Fitting a nanobody to archease

An arginine projects from a strand of archease, a protein from Thermodesulfobacteriota and our target. It belongs to a site made of strands, short helical stretches and loops, rich in charges of both signs.

Target sequence: MGTWKAIEHTADLALEAVGETPEDALEDLCRGLLAQITDPERVSPREERKVEVEGFDEAEALVGFLNELLYLVNAEHWLPGRVEVREARGVRIAGTARGEPLDPGRHPFDLEVKAATYHDLLWGPDPEGGGWRVRVVFDV

Starting nanobody: QVQLVESGGGLVQAGGSLRLSCAASGSISKIYAMGWYRQAPGKQRELVAAIFSKGSIDYADSVKGRFTLSRDNAKNTVYLQMNSLKPEDTAVYYCNVDAKRIYWGQGTQVTVSS

This is the structural model for those sequences.
């Protein structure tokens, strides 16, 4: 009779950003995320994709927005180099990703980020100041 | 906060030249990219040229060989030299700066008459 053992394997990426507004904080978080996936300076901002989500609550909207960005990378093989967040209010987030189709010869693919998660999620006014704070743990 | 000052647009005859400039000022910690987009009436805004912090430059195919983007790092200023202008280059040109946040200029009109 064989035996097995569950081995704890943690593959997480935690990112945190602050900004004067929710839009600013999320935009900076996206900058950090894209820098983990690739070298944004090698991604031409020639194409754009609108990313607009509405969640049941604010957390679902945030996670949904980030997972839509990851869907572009992982499922559509389209690499954003920059994300402009136009609205991040309540349960609605709307932004524009600018980039191009993934080209393995030009784009480093440094880290596969599978999904944004709800683990230790922080999305709200920064308790230290008048700004806004976001923290998201990603499954990698 | 970053402020953008655009200049250099105007009316020019086909075959002529214009030079656009965009200076970024204010609380500038790091600039990842600077460049220009343009939007003609009824069309989507499109990339014209962008220069990245490491010096690489990306041009739209429609302007390669005619437009030259250059940067003065000491002044956080980019210049777009536009030669051999065509009526199809007529558009509002927007400076774009990718720093801690993404900033857009107010736009400057370029009109190329035939």
């Amino acid at each position: 009779m064989g035996t097995w053992k569950a081995i704890e394997h943690t593959a997480d990426l935690a990112l945190e950003a602050v900004g004067e507004t929710p839009e600013d904080a999320l935009e900076d978080l996206c900058r950090g995320l894209l820098a983990q996936i690739t070298d944004p300076e090698r991604v031409s901002p020639r194409e754009e994709r609108k990313v607009e989500v509405e969640g049941f609550d604010e957390a679902e909207a945030l996670v949904g927005f980030l997972n839509e960005l990851l869907y572009l990378v992982n499922a559509e093989h389209w690499l954003p180099g920059r994300v402009e967040v136009r609205e991040a209010r309540g349960v609605r987030i709307a932004g524009t990703a600018r980039g191009e189709p993934l080209d393995p010869g030009r784009h480093p693919f440094d880290l596969e980020v599978k999904a944004a998660t709800y683990h230790d999620l922080l999305w709200g006014p920064d308790p230290e100041g008048g700004g806004w704070r976001v923290r998201v743990v990603f499954d990698v | 906060q970053v402020q953008l000052v655009e200049s250099g647009g105007g009316l020019v005859q086909a075959g002529g030249s214009l030079r656009l400039s965009c200076a970024a000022s204010g609380s500038i910690s790091k600039i990842y990219a600077m460049g220009w987009y343009r939007q003609a009436p009824g069309k989507q805004r499109e990339l014209v040229a962008a220069i990245f912090s490491k010096g690489s430059i990306d041009y739209a195919d429609s302007v390669k060989g005619r437009f030259t983007l250059s940067r003065d790092n000491a002044k956080n200023t980019v210049y777009l030299q536009m030669n051999s202008l065509k009526p199809e280059d007529t558009a509002v040109y927007y400076c774009n700066v990718d720093a801690k946040r993404i900033y857009w200029g107010q736009g400057t009109q370029v009109t190329v008459s035939s």

Residues are numbered sequentially along each chain, not by an antibody scheme. Every structure here, and every gain, loss or lack of change, is a computed estimate rather than a measurement. Each step mutates the parent, meaning the best design so far.

Step 1. What does changing the binder's alanine 33 to leucine, in CDR1, do?

Result: It is predicted to improve binding greatly. Ala33 hardly reaches the target's Arg82, the strand arginine, whereas leucine rests against both Arg82 and Pro45. A proline ring and an arginine's hydrocarbon stem offer nonpolar surface, which the longer side chain probably covers. This design becomes the parent.

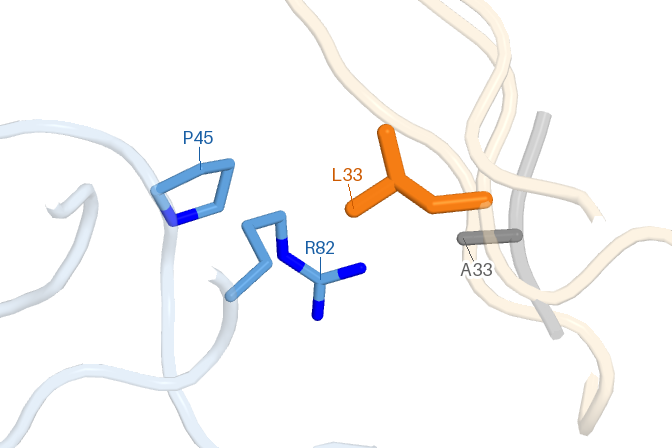
Alanine 33 to leucine beside Pro45 and Arg82, with the old side chain gray, the new one orange and target residues blue. Each close-up shows one of several predicted models, with close polar atoms joined by dashes; the text counts only contacts that most of the models share.

Step 2. What happens with phenylalanine 52 to tyrosine in CDR2, plus aspartate 98 to asparagine and arginine 101 to glutamate in CDR3?

Result: The set is predicted to be very harmful, and no reliable pose emerges. In the parent, Phe52 lies against the target's Glu41 and Val43, Asp98 forms salt bridges with Arg31 and Arg82, and Arg101 pairs with Asp24 and Glu27. Removing one charge and reversing another could spoil this matching, but the mutations cannot be judged separately. The parent stays.

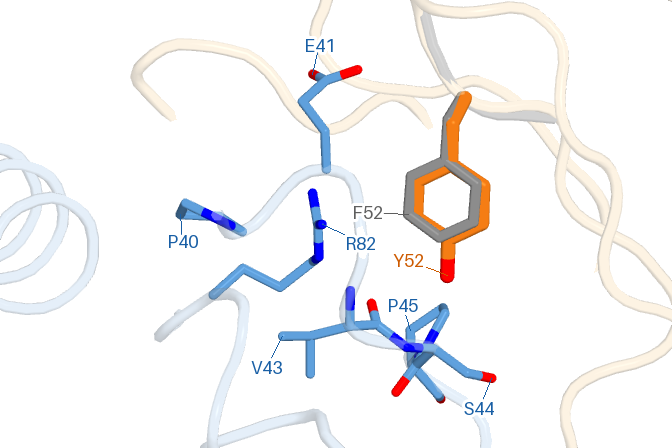
Phenylalanine 52 to tyrosine, laid onto the parent's pose, near the target's Glu41 and Val43.

Step 3. How does leucine 33 to tyrosine fare?

Result: Binding is predicted to be severely impaired. Tyrosine touches the target's Ser44 and Pro45 but leaves Arg82, and the pose shifts. Although the binder's Lys100 gains a backbone hydrogen bond to Arg82, those from Ile102 to the target's Glu27 and from Trp104 to its Glu84 disappear. The ring seems too bulky here, and leucine is kept.

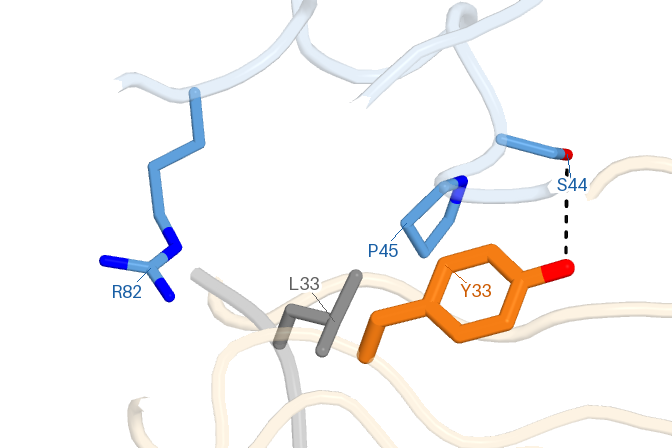
Leucine 33 to tyrosine, with the target's Ser44, Pro45 and Arg82.

Step 4. What about phenylalanine 52 to tyrosine, lysine 54 to tryptophan and aspartate 98 to asparagine together?

Result: This is predicted to be very harmful, with no trustworthy pose, and is dropped. The parent's Lys54 only grazes the target's Asp39 and Glu41. Tyr52 and Asn98 also appear in step 2, so suspicion falls on them. Asparagine cannot form salt bridges with the target's arginines, but neither mutation is tested alone.

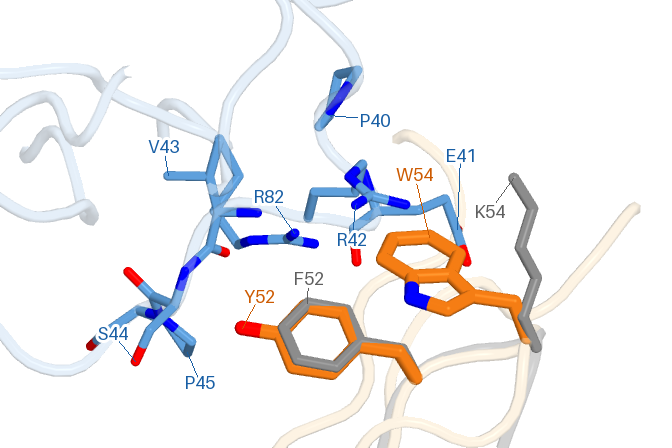
Phenylalanine 52 to tyrosine and lysine 54 to tryptophan, laid onto the parent's pose, near the target's Glu41, Arg42 and Val43.

Step 5. What follows from tyrosine 32 to phenylalanine, leucine 33 to tyrosine and isoleucine 102 to leucine?

Result: A large impairment of binding is predicted. Phe32 only brushes the target's Arg31, where tyrosine packed, and Tyr33 keeps Arg82 but loses Pro45. Leu102 touches Arg82 and Glu84 without the backbone bond to Glu27, and the binder's Trp104 loses its bond to Glu84. Tyr33 was damaging alone and may suffice to explain this. None is kept.

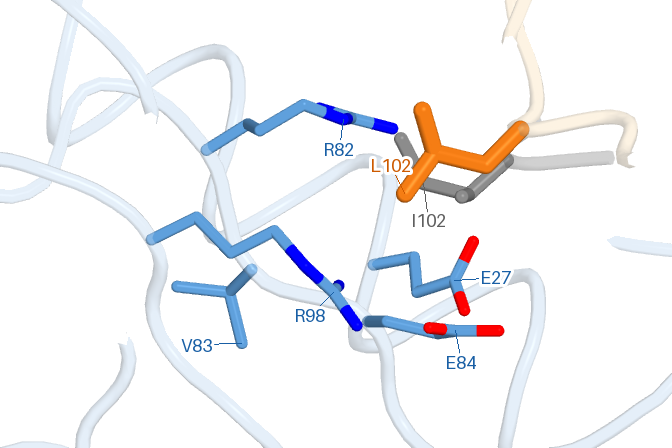
Isoleucine 102 to leucine, with the target's Glu27, Arg82 and Glu84.

Step 6. What is the effect of serine 56 to tyrosine in CDR2 with isoleucine 102 to phenylalanine in CDR3?

Result: The pair is predicted to be helpful. Ser56 scarcely meets the target's Glu41, while Tyr56 leans on Arg42. Phe102 trades isoleucine's contacts with Glu27 and Glu84 for Pro45 and Arg98. Flat rings suit proline and arginine surfaces, but the pose also shifts, taking the binder's Leu33 off Arg82, so credit cannot be assigned. Both mutations enter the parent.

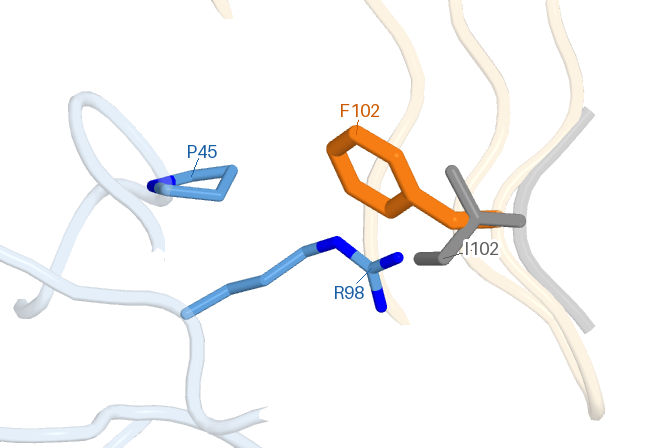
Isoleucine 102 to phenylalanine near the target's Pro45 and Arg98, with the old binder laid onto the new pose.

Step 7. How do phenylalanine 52 to leucine, lysine 54 to arginine and aspartate 98 to glutamate fare together?

Result: They are predicted to improve binding. Leu52 keeps the target's Glu41 but gives up Val43 and Ser44. Arg54 retains lysine's contacts with Glu41 and adds a salt bridge to Asp39, though it nears the positive Arg42. Glu98 bridges both Arg31 and Arg82, where aspartate in this parent reached only Arg82, so its extra length may help.

The pose shifts again, returning the binder's Leu33 to Arg82 and moving Tyr56 off Arg42. The gain belongs to the whole set, which is carried forward.

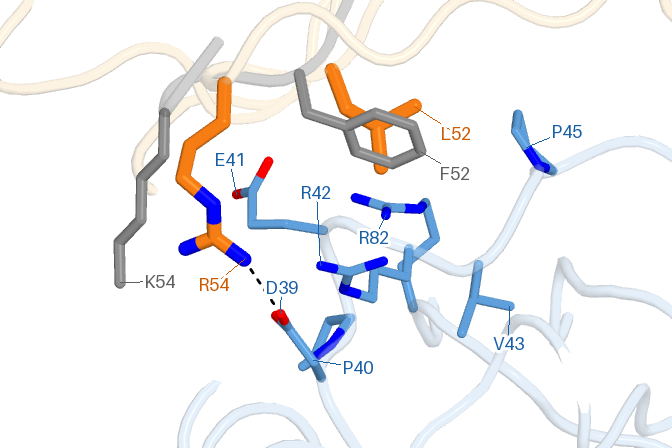
Phenylalanine 52 to leucine and lysine 54 to arginine, with the target's Asp39, Glu41 and Arg42.

Step 8. What does phenylalanine 102 to valine do?

Result: It is predicted to be very harmful. Phe102 now spreads across the target's Glu27, Arg82, Val83 and Glu84, and valine reaches only Glu84. Despite new contacts around Glu41 and Arg42, the binder's Tyr32 loses Arg31 and Leu33 loses Arg82. The broad ring appears to steady this part of the interface, and it stays.

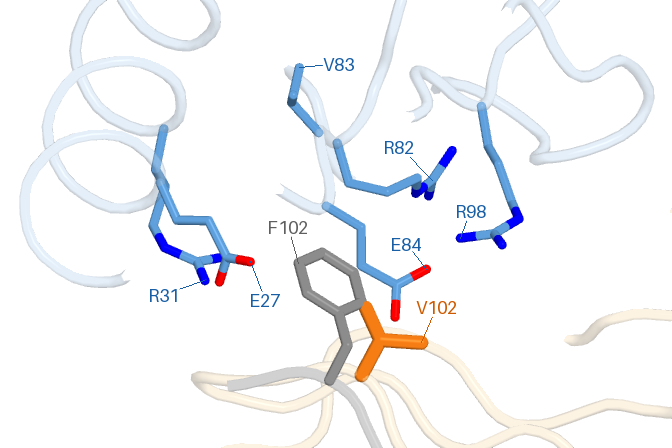
Phenylalanine 102 to valine, with the target's Glu27, Arg82, Val83 and Glu84.

Step 9. And lysine 100 to glutamine, in CDR3?

Result: The mutation is predicted to be harmless, with no clear gain, so the parent stands. Both residues bond to the target's Arg31 through their backbone, which probably explains the tolerance. Glutamine's added hydrogen bond to Asp28 brings no evident benefit.

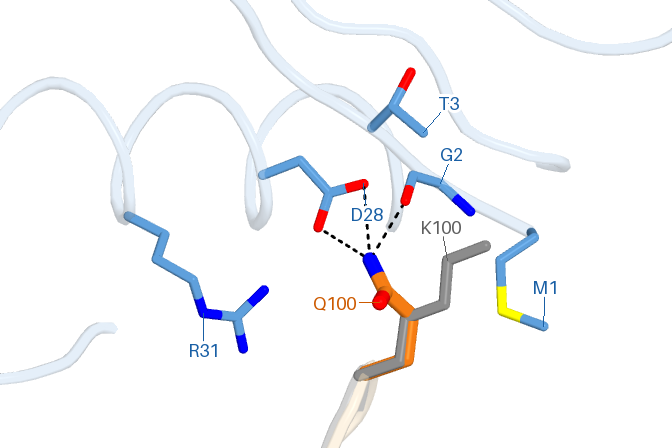
Lysine 100 to glutamine, with the target's Asp28 and Arg31.

Step 10. What comes of arginine 54 to asparagine?

Result: Predicted binding is about unchanged. Asparagine still touches the target's Glu41 and hydrogen-bonds to its backbone. The salt bridge with Asp39 goes, but so does the like charge beside Arg42, and the two effects may cancel. Arg54 remains.

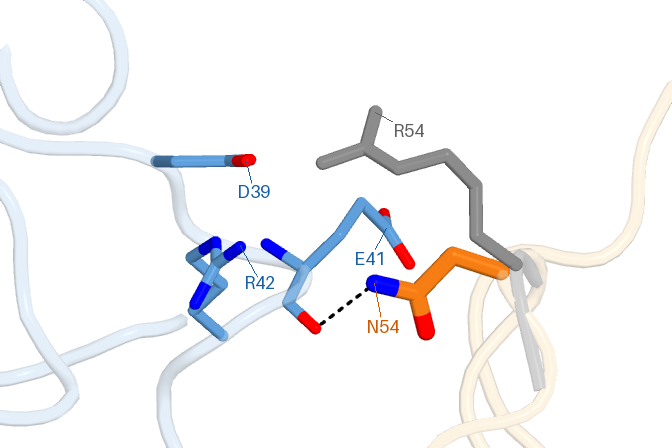
Arginine 54 to asparagine, with the target's Asp39, Glu41 and Arg42.

Step 11. How does leucine 33 to glutamine compare?

Result: It is predicted to impair binding greatly and is discarded. Glutamine holds the target's Pro45 but not Arg82. The binder's Tyr32 and Tyr37 gain hydrogen bonds, while its Leu47 leaves Pro45 and its Arg45 loses a salt bridge with the target's Glu48. Glutamine is close to leucine in size, so nonpolar character seems to matter as well as fit.

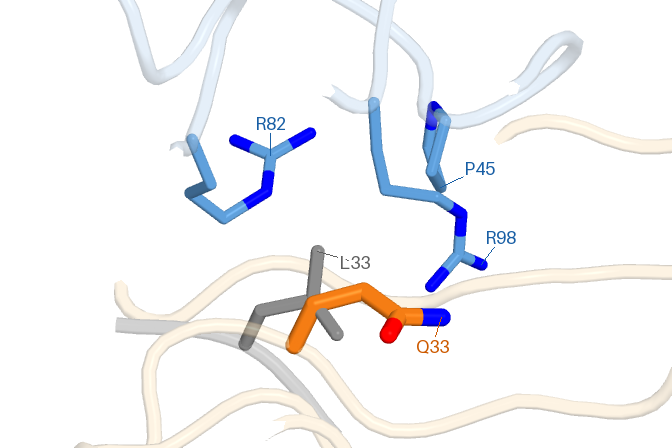
Leucine 33 to glutamine, with the target's Pro45 and Arg82.

Step 12. What happens with tyrosine 32 to aspartate, aspartate 58 to tyrosine and glutamate 98 to tryptophan?

Result: The combination is predicted to be very harmful, leaving no dependable pose. In the parent, Tyr32 rests on the target's Arg31, Asp58 in CDR2 engages Ser44 and Arg46, and Glu98 pairs with Arg31 and Arg82. Replacing both acids with bulky rings plausibly costs salt bridges and causes crowding, though no single culprit can be named. The parent is retained.

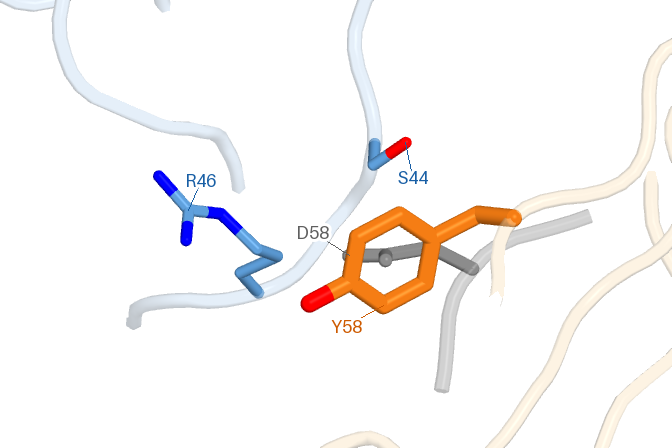
Aspartate 58 to tyrosine, with the target's Ser44 and Arg46.

Step 13. What about serine 53 to histidine, in CDR2?

Result: This is predicted to be very harmful. Serine hydrogen-bonds to the target's Glu41 through both backbone and side chain, and histidine keeps only the backbone bond. A small hydroxyl probably suits this carboxylate better than a ring, although the contacts alone hardly explain so large a loss. Serine stays.

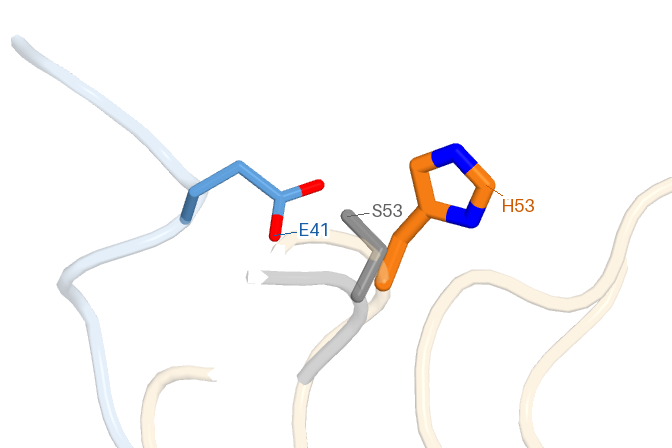
Serine 53 to histidine, with the target's Glu41.

Step 14. What do arginine 54 to asparagine and aspartate 58 to glutamine do together?

Result: The pair is predicted to impair binding and is not kept. Gln58 still bonds to the target's Ser44 and touches Arg46, but the salt bridge is gone. Asn54 bonds to the backbone of Glu41, while the binder's Leu52 and Ser53 lose contacts with that residue and its Tyr37 loses a bond to Pro45. Since Asn54 alone was harmless, the missing charge at 58 is the likelier cause.

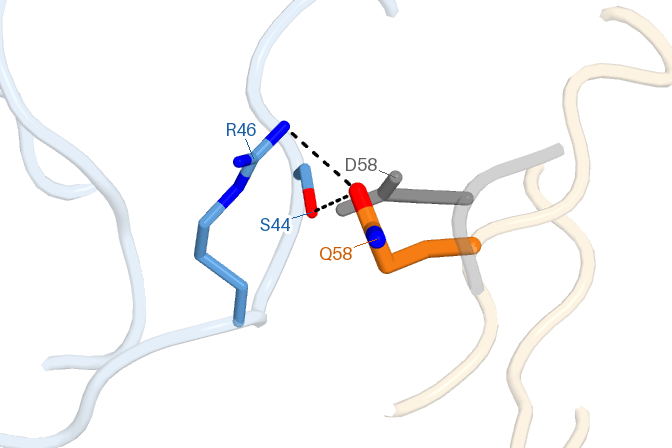
Aspartate 58 to glutamine, with the target's Ser44 and Arg46.

Step 15. What is the effect of tyrosine 59 to isoleucine, in CDR2?

Result: It is predicted to be harmless but no real help, so the parent stands. Either residue bonds to the target's Arg46 through its backbone, which suggests the side chain matters little here.

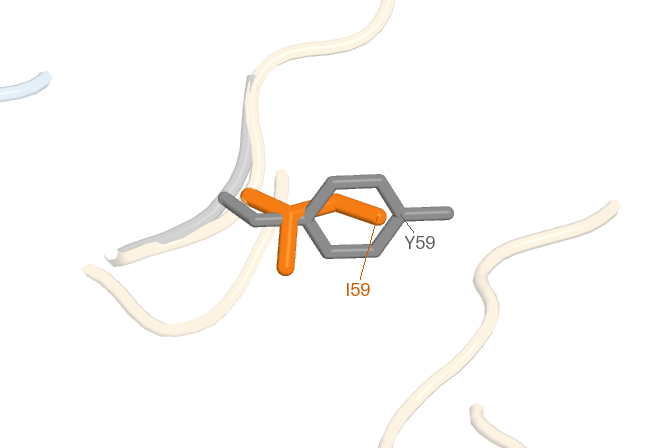
Tyrosine 59 to isoleucine, with no target residue close enough to be drawn.

The best design overall is the one from step 7, carrying Leu33, Leu52, Arg54, Tyr56, Glu98 and Phe102. It is predicted to bind far better than the starting nanobody, and its interface is modelled with confidence.

Final sequence: QVQLVESGGGLVQAGGSLRLSCAASGSISKIYLMGWYRQAPGKQRELVAAILSRGYIDYADSVKGRFTLSRDNAKNTVYLQMNSLKPEDTAVYYCNVEAKRFYWGQGTQVTVSS

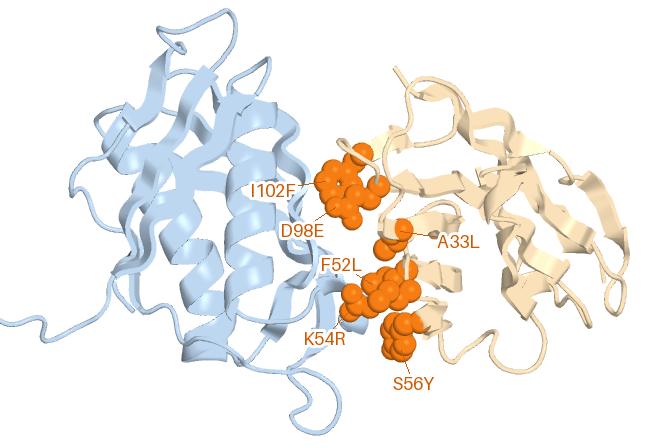
The whole final complex, with the target pale blue, the binder pale orange and side chains that differ from the start as orange spheres.

What does this target want from a binder? The predictions favor a medium-sized nonpolar side chain at binder position 33, against the target's Pro45 and Arg82, a broad ring at 102, across Glu27 and the strand from Arg82 to Glu84, and a small hydroxyl at 53, facing Glu41.

They also favor matched charges, though this evidence comes from combined mutations: an acid at 58 for the target's Arg46, an acid at 98 for Arg31 and Arg82, and arginine at 101 for Asp24, Glu27 and Asp28. The binder's Leu52, on Glu41, and Tyr56, finally on Ser44 and Arg106, belong to helpful sets but are untested alone. Positions 54, 59 and 100 each tolerate the single substitution tried.

The predictions argue against alanine, tyrosine or glutamine at 33, valine at 102, histidine at 53, and combinations that remove the acids facing the target's arginines.